Side-chain preferences of a minibinder against a Sedimentibacter peptidase C39-like protein

A phenylalanine on one strand of the target lies where two helices of the binder converge, touched by side chains from both. The target is a peptidase C39-like domain-containing protein from Sedimentibacter, possibly a single domain of it, and the binder is a 64-residue minibinder with three helices and a short N-terminal strand. All structures and binding effects described here are predictions, and none has been measured.

The target sequence is: MGYKSINISLDVKQYYQNEDDWKDLVLKTGQETSTIGTSGCALTCGAMLEKIPPNTLYNDYNMKDLYCDWSKLPKYNISHEGVSDAEDAAFKLFLHVVLNKKPIILFGDDGKGKPLSTHFVIVRGFQGKVAVDPDGNYFPADSSLVPFKVYDPSTVNGYGNAKNADDFNDRFSIKSFRVPTKK

The starting design is: MDEEPTDEDMERIREQLASFLEKQVNGSSDELRDYIRRKYGGKPISDLSFLELLDVFHWFARIR

Co-folded model of the target and the binder:
Amino acid sequence: MGYKSINISLDVKQYYQNEDDWKDLVLKTGQETSTIGTSGCALTCGAMLEKIPPNTLYNDYNMKDLYCDWSKLPKYNISHEGVSDAEDAAFKLFLHVVLNKKPIILFGDDGKGKPLSTHFVIVRGFQGKVAVDPDGNYFPADSSLVPFKVYDPSTVNGYGNAKNADDFNDRFSIKSFRVPTKK
Amino acid sequence: MDEEPTDEDMERIREQLASFLEKQVNGSSDELRDYIRRKYGGKPISDLSFLELLDVFHWFARIR
Repeated sequence: MGYKSINISLDVKQYYQNEDDWKDLVLKTGQETSTIGTSGCALTCGAMLEKIPPNTLYNDYNMKDLYCDWSKLPKYNISHEGVSDAEDAAFKLFLHVVLNKKPIILFGDDGKGKPLSTHFVIVRGFQGKVAVDPDGNYFPADSSLVPFKVYDPSTVNGYGNAKNADDFNDRFSIKSFRVPTKK
Repeated sequence: MDEEPTDEDMERIREQLASFLEKQVNGSSDELRDYIRRKYGGKPISDLSFLELLDVFHWFARIR
């Protein structure tokens, strides 16, 4: 048994929901303040997973809904996986990210029921310490969310700018994952 | 950084892993419960050795 420092980077592309090319695209007819820039964190995470810009998903794949329709993604099916607490999240992320090399979209809800109470980010890798068994297989060194690096589609102070899953869980409680499987 | 876990680290890691797996068995993971039944005779998680817990954890990763 031993510790090892590892650095895993997954094949996803960083986008921000407020980029000029797409921030003003409306996500709900008759609700002009609901745009990719203001409400498009899920769509932007789908874009990061697909490596397809948010405006291309919007225009060419008709992803124009306020609540992201994951079925419109071209290369991935998306399933839902519940998360009961931070330790559960950390161990499940270890399975997906470290063992299976799979990016994971996080959903969080701070429970306040106010604007900016929910958010999505994508886990893009792992940088930190793992434990190693006698056969050379990795297992968690702890239950920390800090090693799980994310891309946050938002730059809004006090809401976005998460660097890792621990930052995200501090602002929101992680409630579930969106788990991609290639079609 | 080739440090080794202390005995206290290994105890903590074992407890965290067992707690995680127990939650999955008690929740809705029928596949995990069936694997433990078939391979370890349906032992409770608390009776599995550390290497048995790791086998269960890595098997759980493979089916996800």

The central phenylalanine is the target's F139. Nearby, a target helix presents F91, F94, L95 and L99 to the binder's first and third helices, while the binder's strand pairs with the target's Y3. Each variant is built on the best design so far, and every replacement is in the binder.

The first variant changes Q to H at position 16, in the first helix, and L to A at position 54, in the third. Q16 rests against the target's F91, and L54 against its F139. The predicted effect is strongly negative. H16 keeps that contact and adds a hydrogen bond to target E87, and A54 still reaches F139, but the binder's I13 no longer does. Thinner packing around F139 is a plausible cause, although the two replacements cannot be separated.

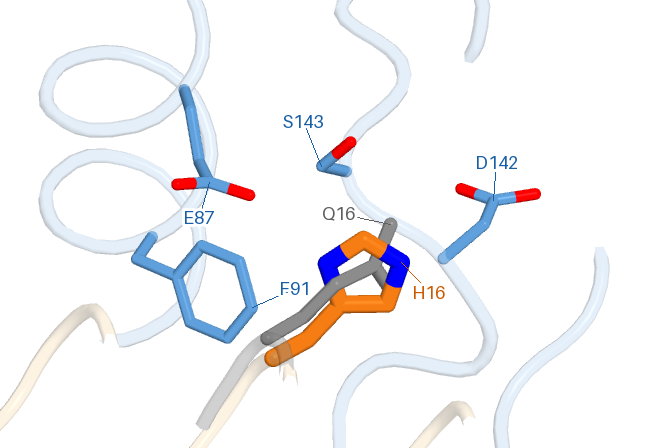
Q to H at position 16 near target E87 and F91, with the old side chain in gray, the new one in orange and target residues in blue. Throughout, dashed lines are the polar contacts of just the one model drawn; the discussion ignores those that don't recur across predictions.

The next variant changes L to Y at position 17 and K to Y at position 23, both in the first helix. L17 touches target F91, and K23 forms salt bridges with target D85 and E87. This variant is expected to be a much weaker binder. It has no reliable placement on the target, so its contacts are unknown. Tyrosine cannot supply lysine's positive charge, and it may also be too bulky at position 17.

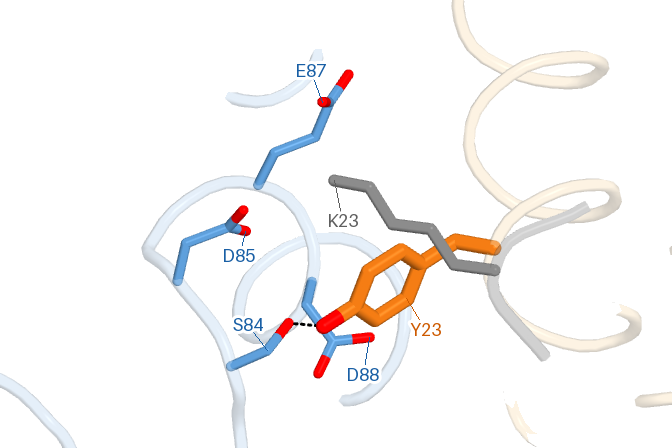
K to Y at position 23, with target S84, D85, E87 and D88.

In the third helix, L to F at position 54 is paired with F to P at position 57. L54 contacts target F139, while F57 sits among the target's F94, L95, L99, F139 and P140. The predicted effect is large and negative, and the complex cannot be modelled with confidence. Proline removes the aromatic ring and lacks the backbone NH that a helix needs, which makes it the likelier cause.

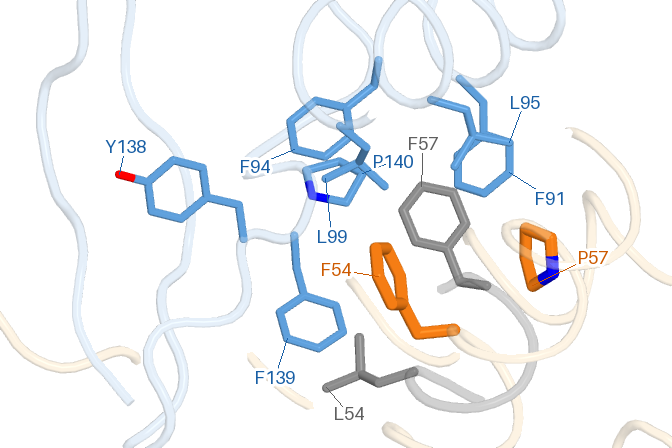
F to P at position 57 and L to F at position 54, with target F94, L95, L99, F139 and P140.

Another variant changes F to M at position 57, in that same hydrophobic cluster, and A to M at position 61. A61 lies against target L95 and L99, and its backbone hydrogen-bonds to target N100. A much weaker binder is expected. No dependable binding geometry emerges, but flexible methionine may fill the ring's space poorly, or crowd a site that accommodates alanine.

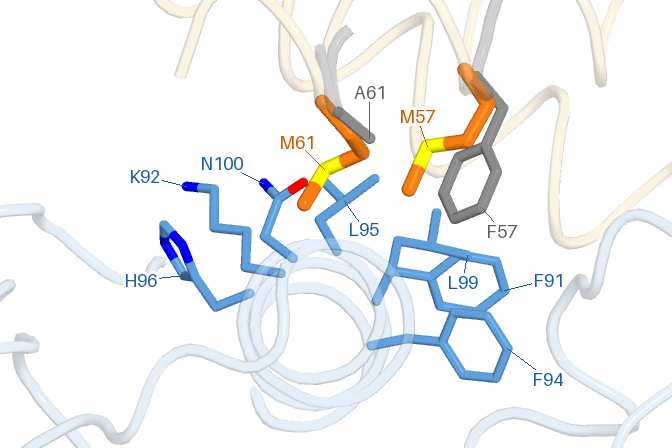
F to M at position 57 and A to M at position 61, overlaid on the earlier design's pose, with target F94, L95, L99 and N100.

L to D at position 17 and F to Y at position 57 alter the leucine beside target F91 and the ring within the target's hydrophobic cluster. The predicted effect is strongly negative, and the binder's position is uncertain. Both replacements bring polar groups to nonpolar surfaces, where shedding water would probably be costly.

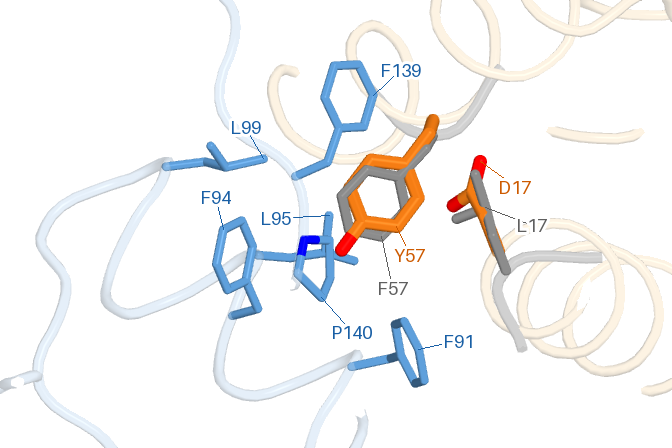
F to Y at position 57 and L to D at position 17, with target F91, F94, L95, L99 and F139.

Still on the starting design, Q to E at position 16 accompanies R to I at position 33. Q16 touches target F91, whereas R33, in the second helix, has no lasting contact with the target. The predicted effect is positive, and both replacements are carried forward. E16 still touches F91, I33 makes no steady contact either, and the binder's H58 loses its contact with target L99. These contacts do not explain the gain.

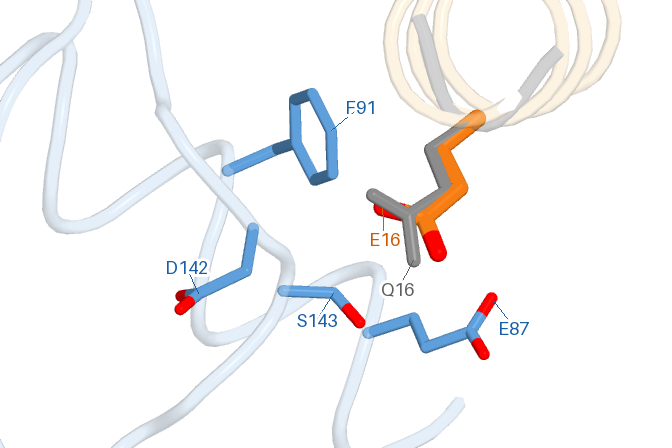
Q to E at position 16, with target E87, F91, D142 and S143.

A single replacement, M to I at position 10, changes a first-helix residue that leans on the target's M1. The variant is expected to be a weaker binder. I10 has no persistent contact with the target, suggesting that the shorter, branched side chain lacks methionine's reach.

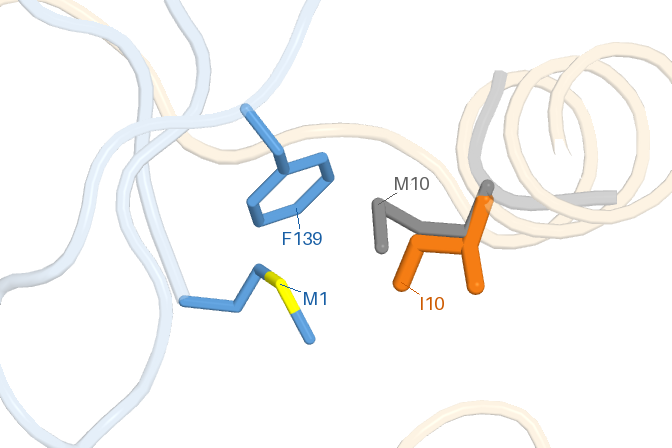
M to I at position 10, with target M1 and F139.

E to L at position 16 and L to M at position 54 revisit the neighbours of target F91 and F139, respectively. The predicted effect is large and negative. Both keep those partners, with L16 also reaching target D142 and M54 reaching target M1 and D133. Among other shifts, the binder's I13 leaves target F139 and A141, and its L17 moves from F91 to F139. The added contacts may come at the price of a poorly seated first helix.

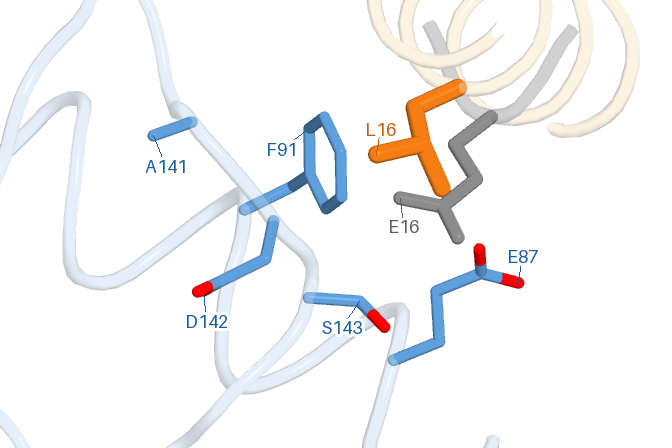
E to L at position 16, with target E87, F91, A141 and D142.

The following variant changes E to W at position 16, beside target F91, and L to W at position 51, a third-helix residue that only grazes target M1 and P134. It is expected to be a far weaker binder. W16 contacts target F91, D142 and S143, and W51 settles against M1 and P134. However, binder R12 loses its hydrogen bond to the backbone of target A141, and binder F50 parts from target M1. The large rings probably displace useful interactions.

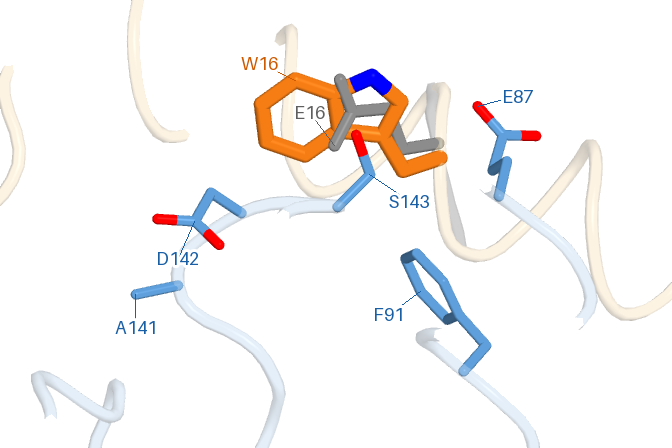
E to W at position 16, with target F91, A141, D142 and S143.

P to L at position 5 alters the loop after the binder's strand, where proline touches target G2 and Y3. The predicted effect is positive, and L5 joins the best design so far. Leucine forms a backbone-to-backbone hydrogen bond with target M1 and contacts the target's M1, G2, Y3, A131 and F139. The binder's D2 now pairs with the backbone of Y3, and its own M1 meets target G2 and V132, although binder M10 and F57 lose touch with target M1 and F139, respectively. Unlike proline, leucine has a backbone NH, which likely lets the strand pairing extend.

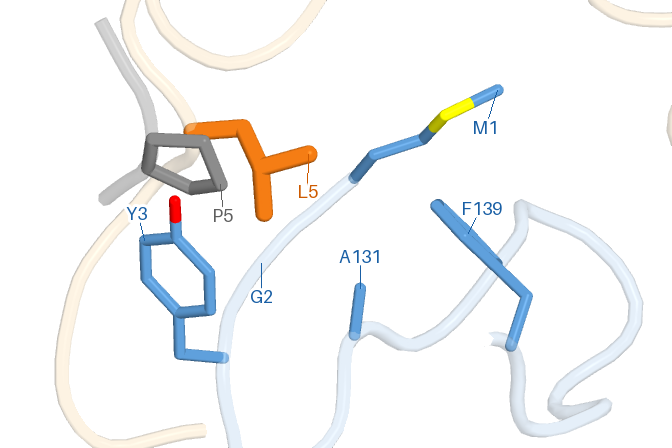
P to L at position 5, with target M1, G2, Y3, A131 and F139.

Next come D to E at position 2, where the backbone pairs with target Y3, and L to T at position 17, against target F91. A weaker binder is expected. E2 preserves the pairing and adds a hydrogen bond to target S5, but T17 scarcely reaches F91. Threonine, smaller, more polar and less suited to a helix than leucine, is the more plausible cause.

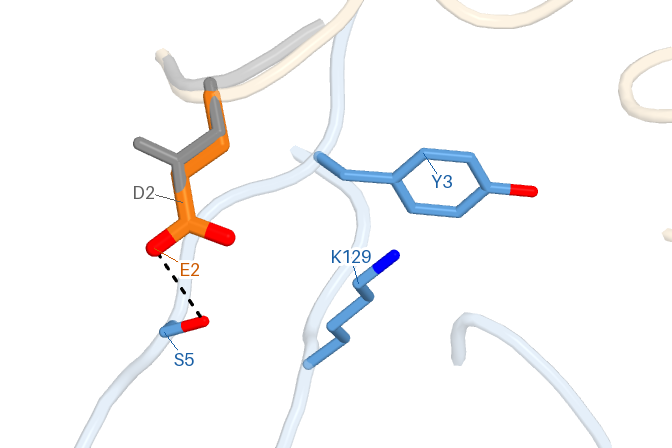
D to E at position 2, with target Y3, S5 and K129.

M to F at position 1 is combined with I to H at position 13. The binder's M1 touches target G2 and V132, and I13, in the first helix, touches target F139 and A141. This variant is expected to be a stronger binder, and both replacements are kept. Each retains the old partners, while F1 adds target M1 and H13 both lies against and hydrogen-bonds to target Y3. Binder R12 also bonds to Y3, though binder L5 leaves target A131 and F139, and E16 leaves target F91. A closer fit around the target's N-terminus may account for the gain, but neither replacement is tested alone.

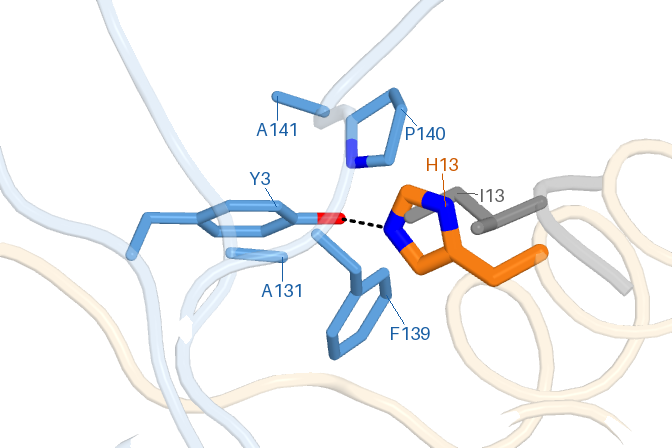
I to H at position 13, with target Y3, F139 and A141.

K to R at position 23 and R to Q at position 64 change two salt-bridging residues: K23 pairs with target D85 and E87, and the C-terminal R64 with target E81. The predicted effect is about neutral, so neither is adopted. R23 keeps both bridges, while Q64 gives up E81 and rests on target H96. Either positive side chain appears to serve at position 23.

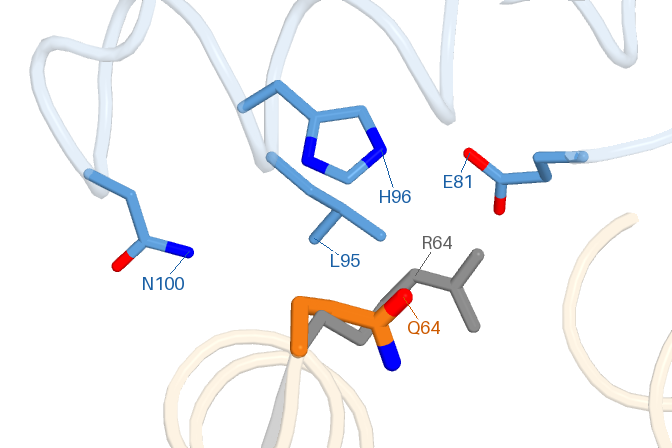
R to Q at position 64, with target E81 and H96.

R to Q at position 64 is then paired with E to P at position 4. R64 bridges to target E81, and E4, in the strand, only brushes target M1 and G2. Predicted binding is essentially unchanged, and the best design so far stands. P4 and Q64 both make only glancing contacts, which suggests that the E4 side chain and the terminal salt bridge contribute little.

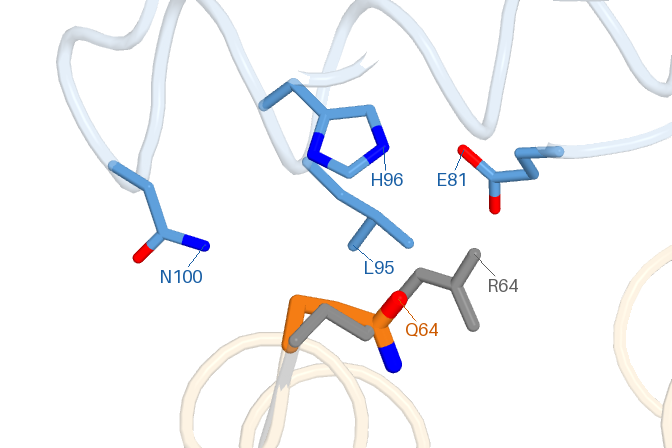
R to Q at position 64, with target E81, L95, H96 and N100.

D to E at position 2 is now tried alone. At this stage D2 pairs with the backbone of target Y3 and hydrogen-bonds to target S5. The variant is expected to bind about as well, and it is not retained. E2 keeps these bonds and also lies against target K4 and S5. Either acid seems adequate, which supports threonine as the cause of the earlier loss, though the surrounding design has since changed.

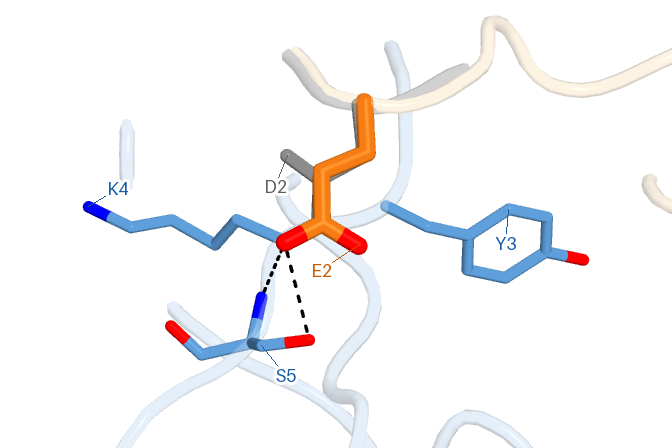
D to E at position 2, with target Y3, K4 and S5.

S to R at position 19 lengthens a first-helix side chain that hardly meets target E87. The predicted effect is neutral, and serine stays. R19 lies against E87 and forms a salt bridge with it. The bridge may add little because binder K23 already pairs with that glutamate.

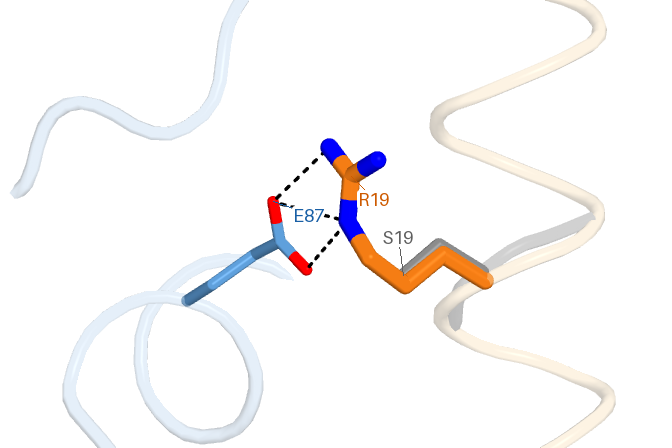
S to R at position 19, with target E87.

L to V at position 54 shortens a side chain that contacts target F139. The predicted effect is negative. V54 still touches F139 and also meets target D133, so no lost partner explains the result. Valine may fit the ring less closely, and its branching near the backbone is less favourable in a helix.

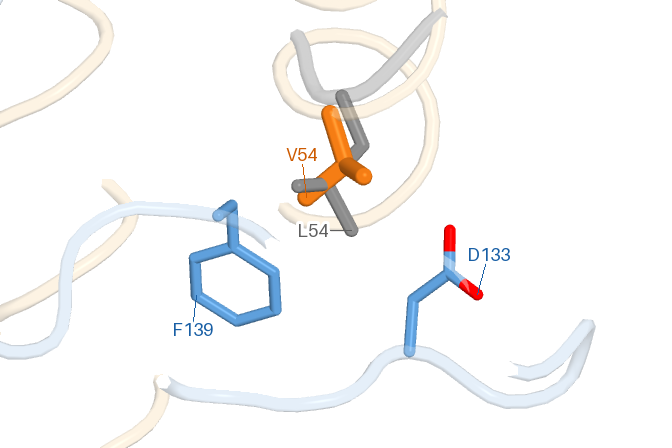
L to V at position 54, with target D133 and F139.

The best design overall carries M to F at position 1, P to L at position 5, I to H at position 13, Q to E at position 16 and R to I at position 33. It is expected to be a much stronger binder than the starting design, and its interface is modelled with confidence.

Its sequence is: FDEELTDEDMERHREELASFLEKQVNGSSDELIDYIRRKYGGKPISDLSFLELLDVFHWFARIR

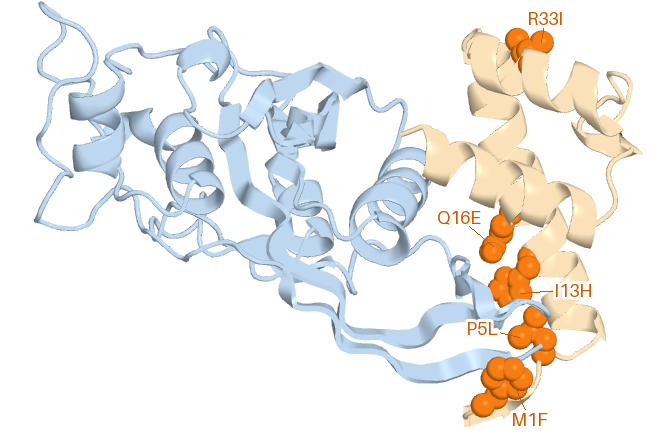
The final complex, with the target in pale blue, the binder in pale orange and the side chains that differ from the start as orange spheres.

The predictions favor a binder that pairs with the target's N-terminal strand while covering the hydrophobic surface from F139 to F91 and L99. The backbones of binder positions 2, 3 and 5 make the pairing, with leucine preferred to proline at position 5. Binder F1 and H13 are favored as a pair, with H13 joining D9 and R12 in hydrogen bonds to target Y3, and methionine is preferred to isoleucine at position 10. The hydrophobic contact rests on the binder's aromatic F20, F50, F57 and F60, together with L54 and the small A61, while a positive side chain at position 23 meets target D85 and E87.

The predictions argue against replacing binder L17, L54 or F57, and against histidine, leucine or tryptophan at position 16, although of these only valine at position 54 is tested in isolation. Binder E16 and I33 are favored together for reasons the contacts leave open. Salt bridges from positions 19 and 64 appear optional, and larger side chains are best avoided where their new contacts come at the expense of existing ones.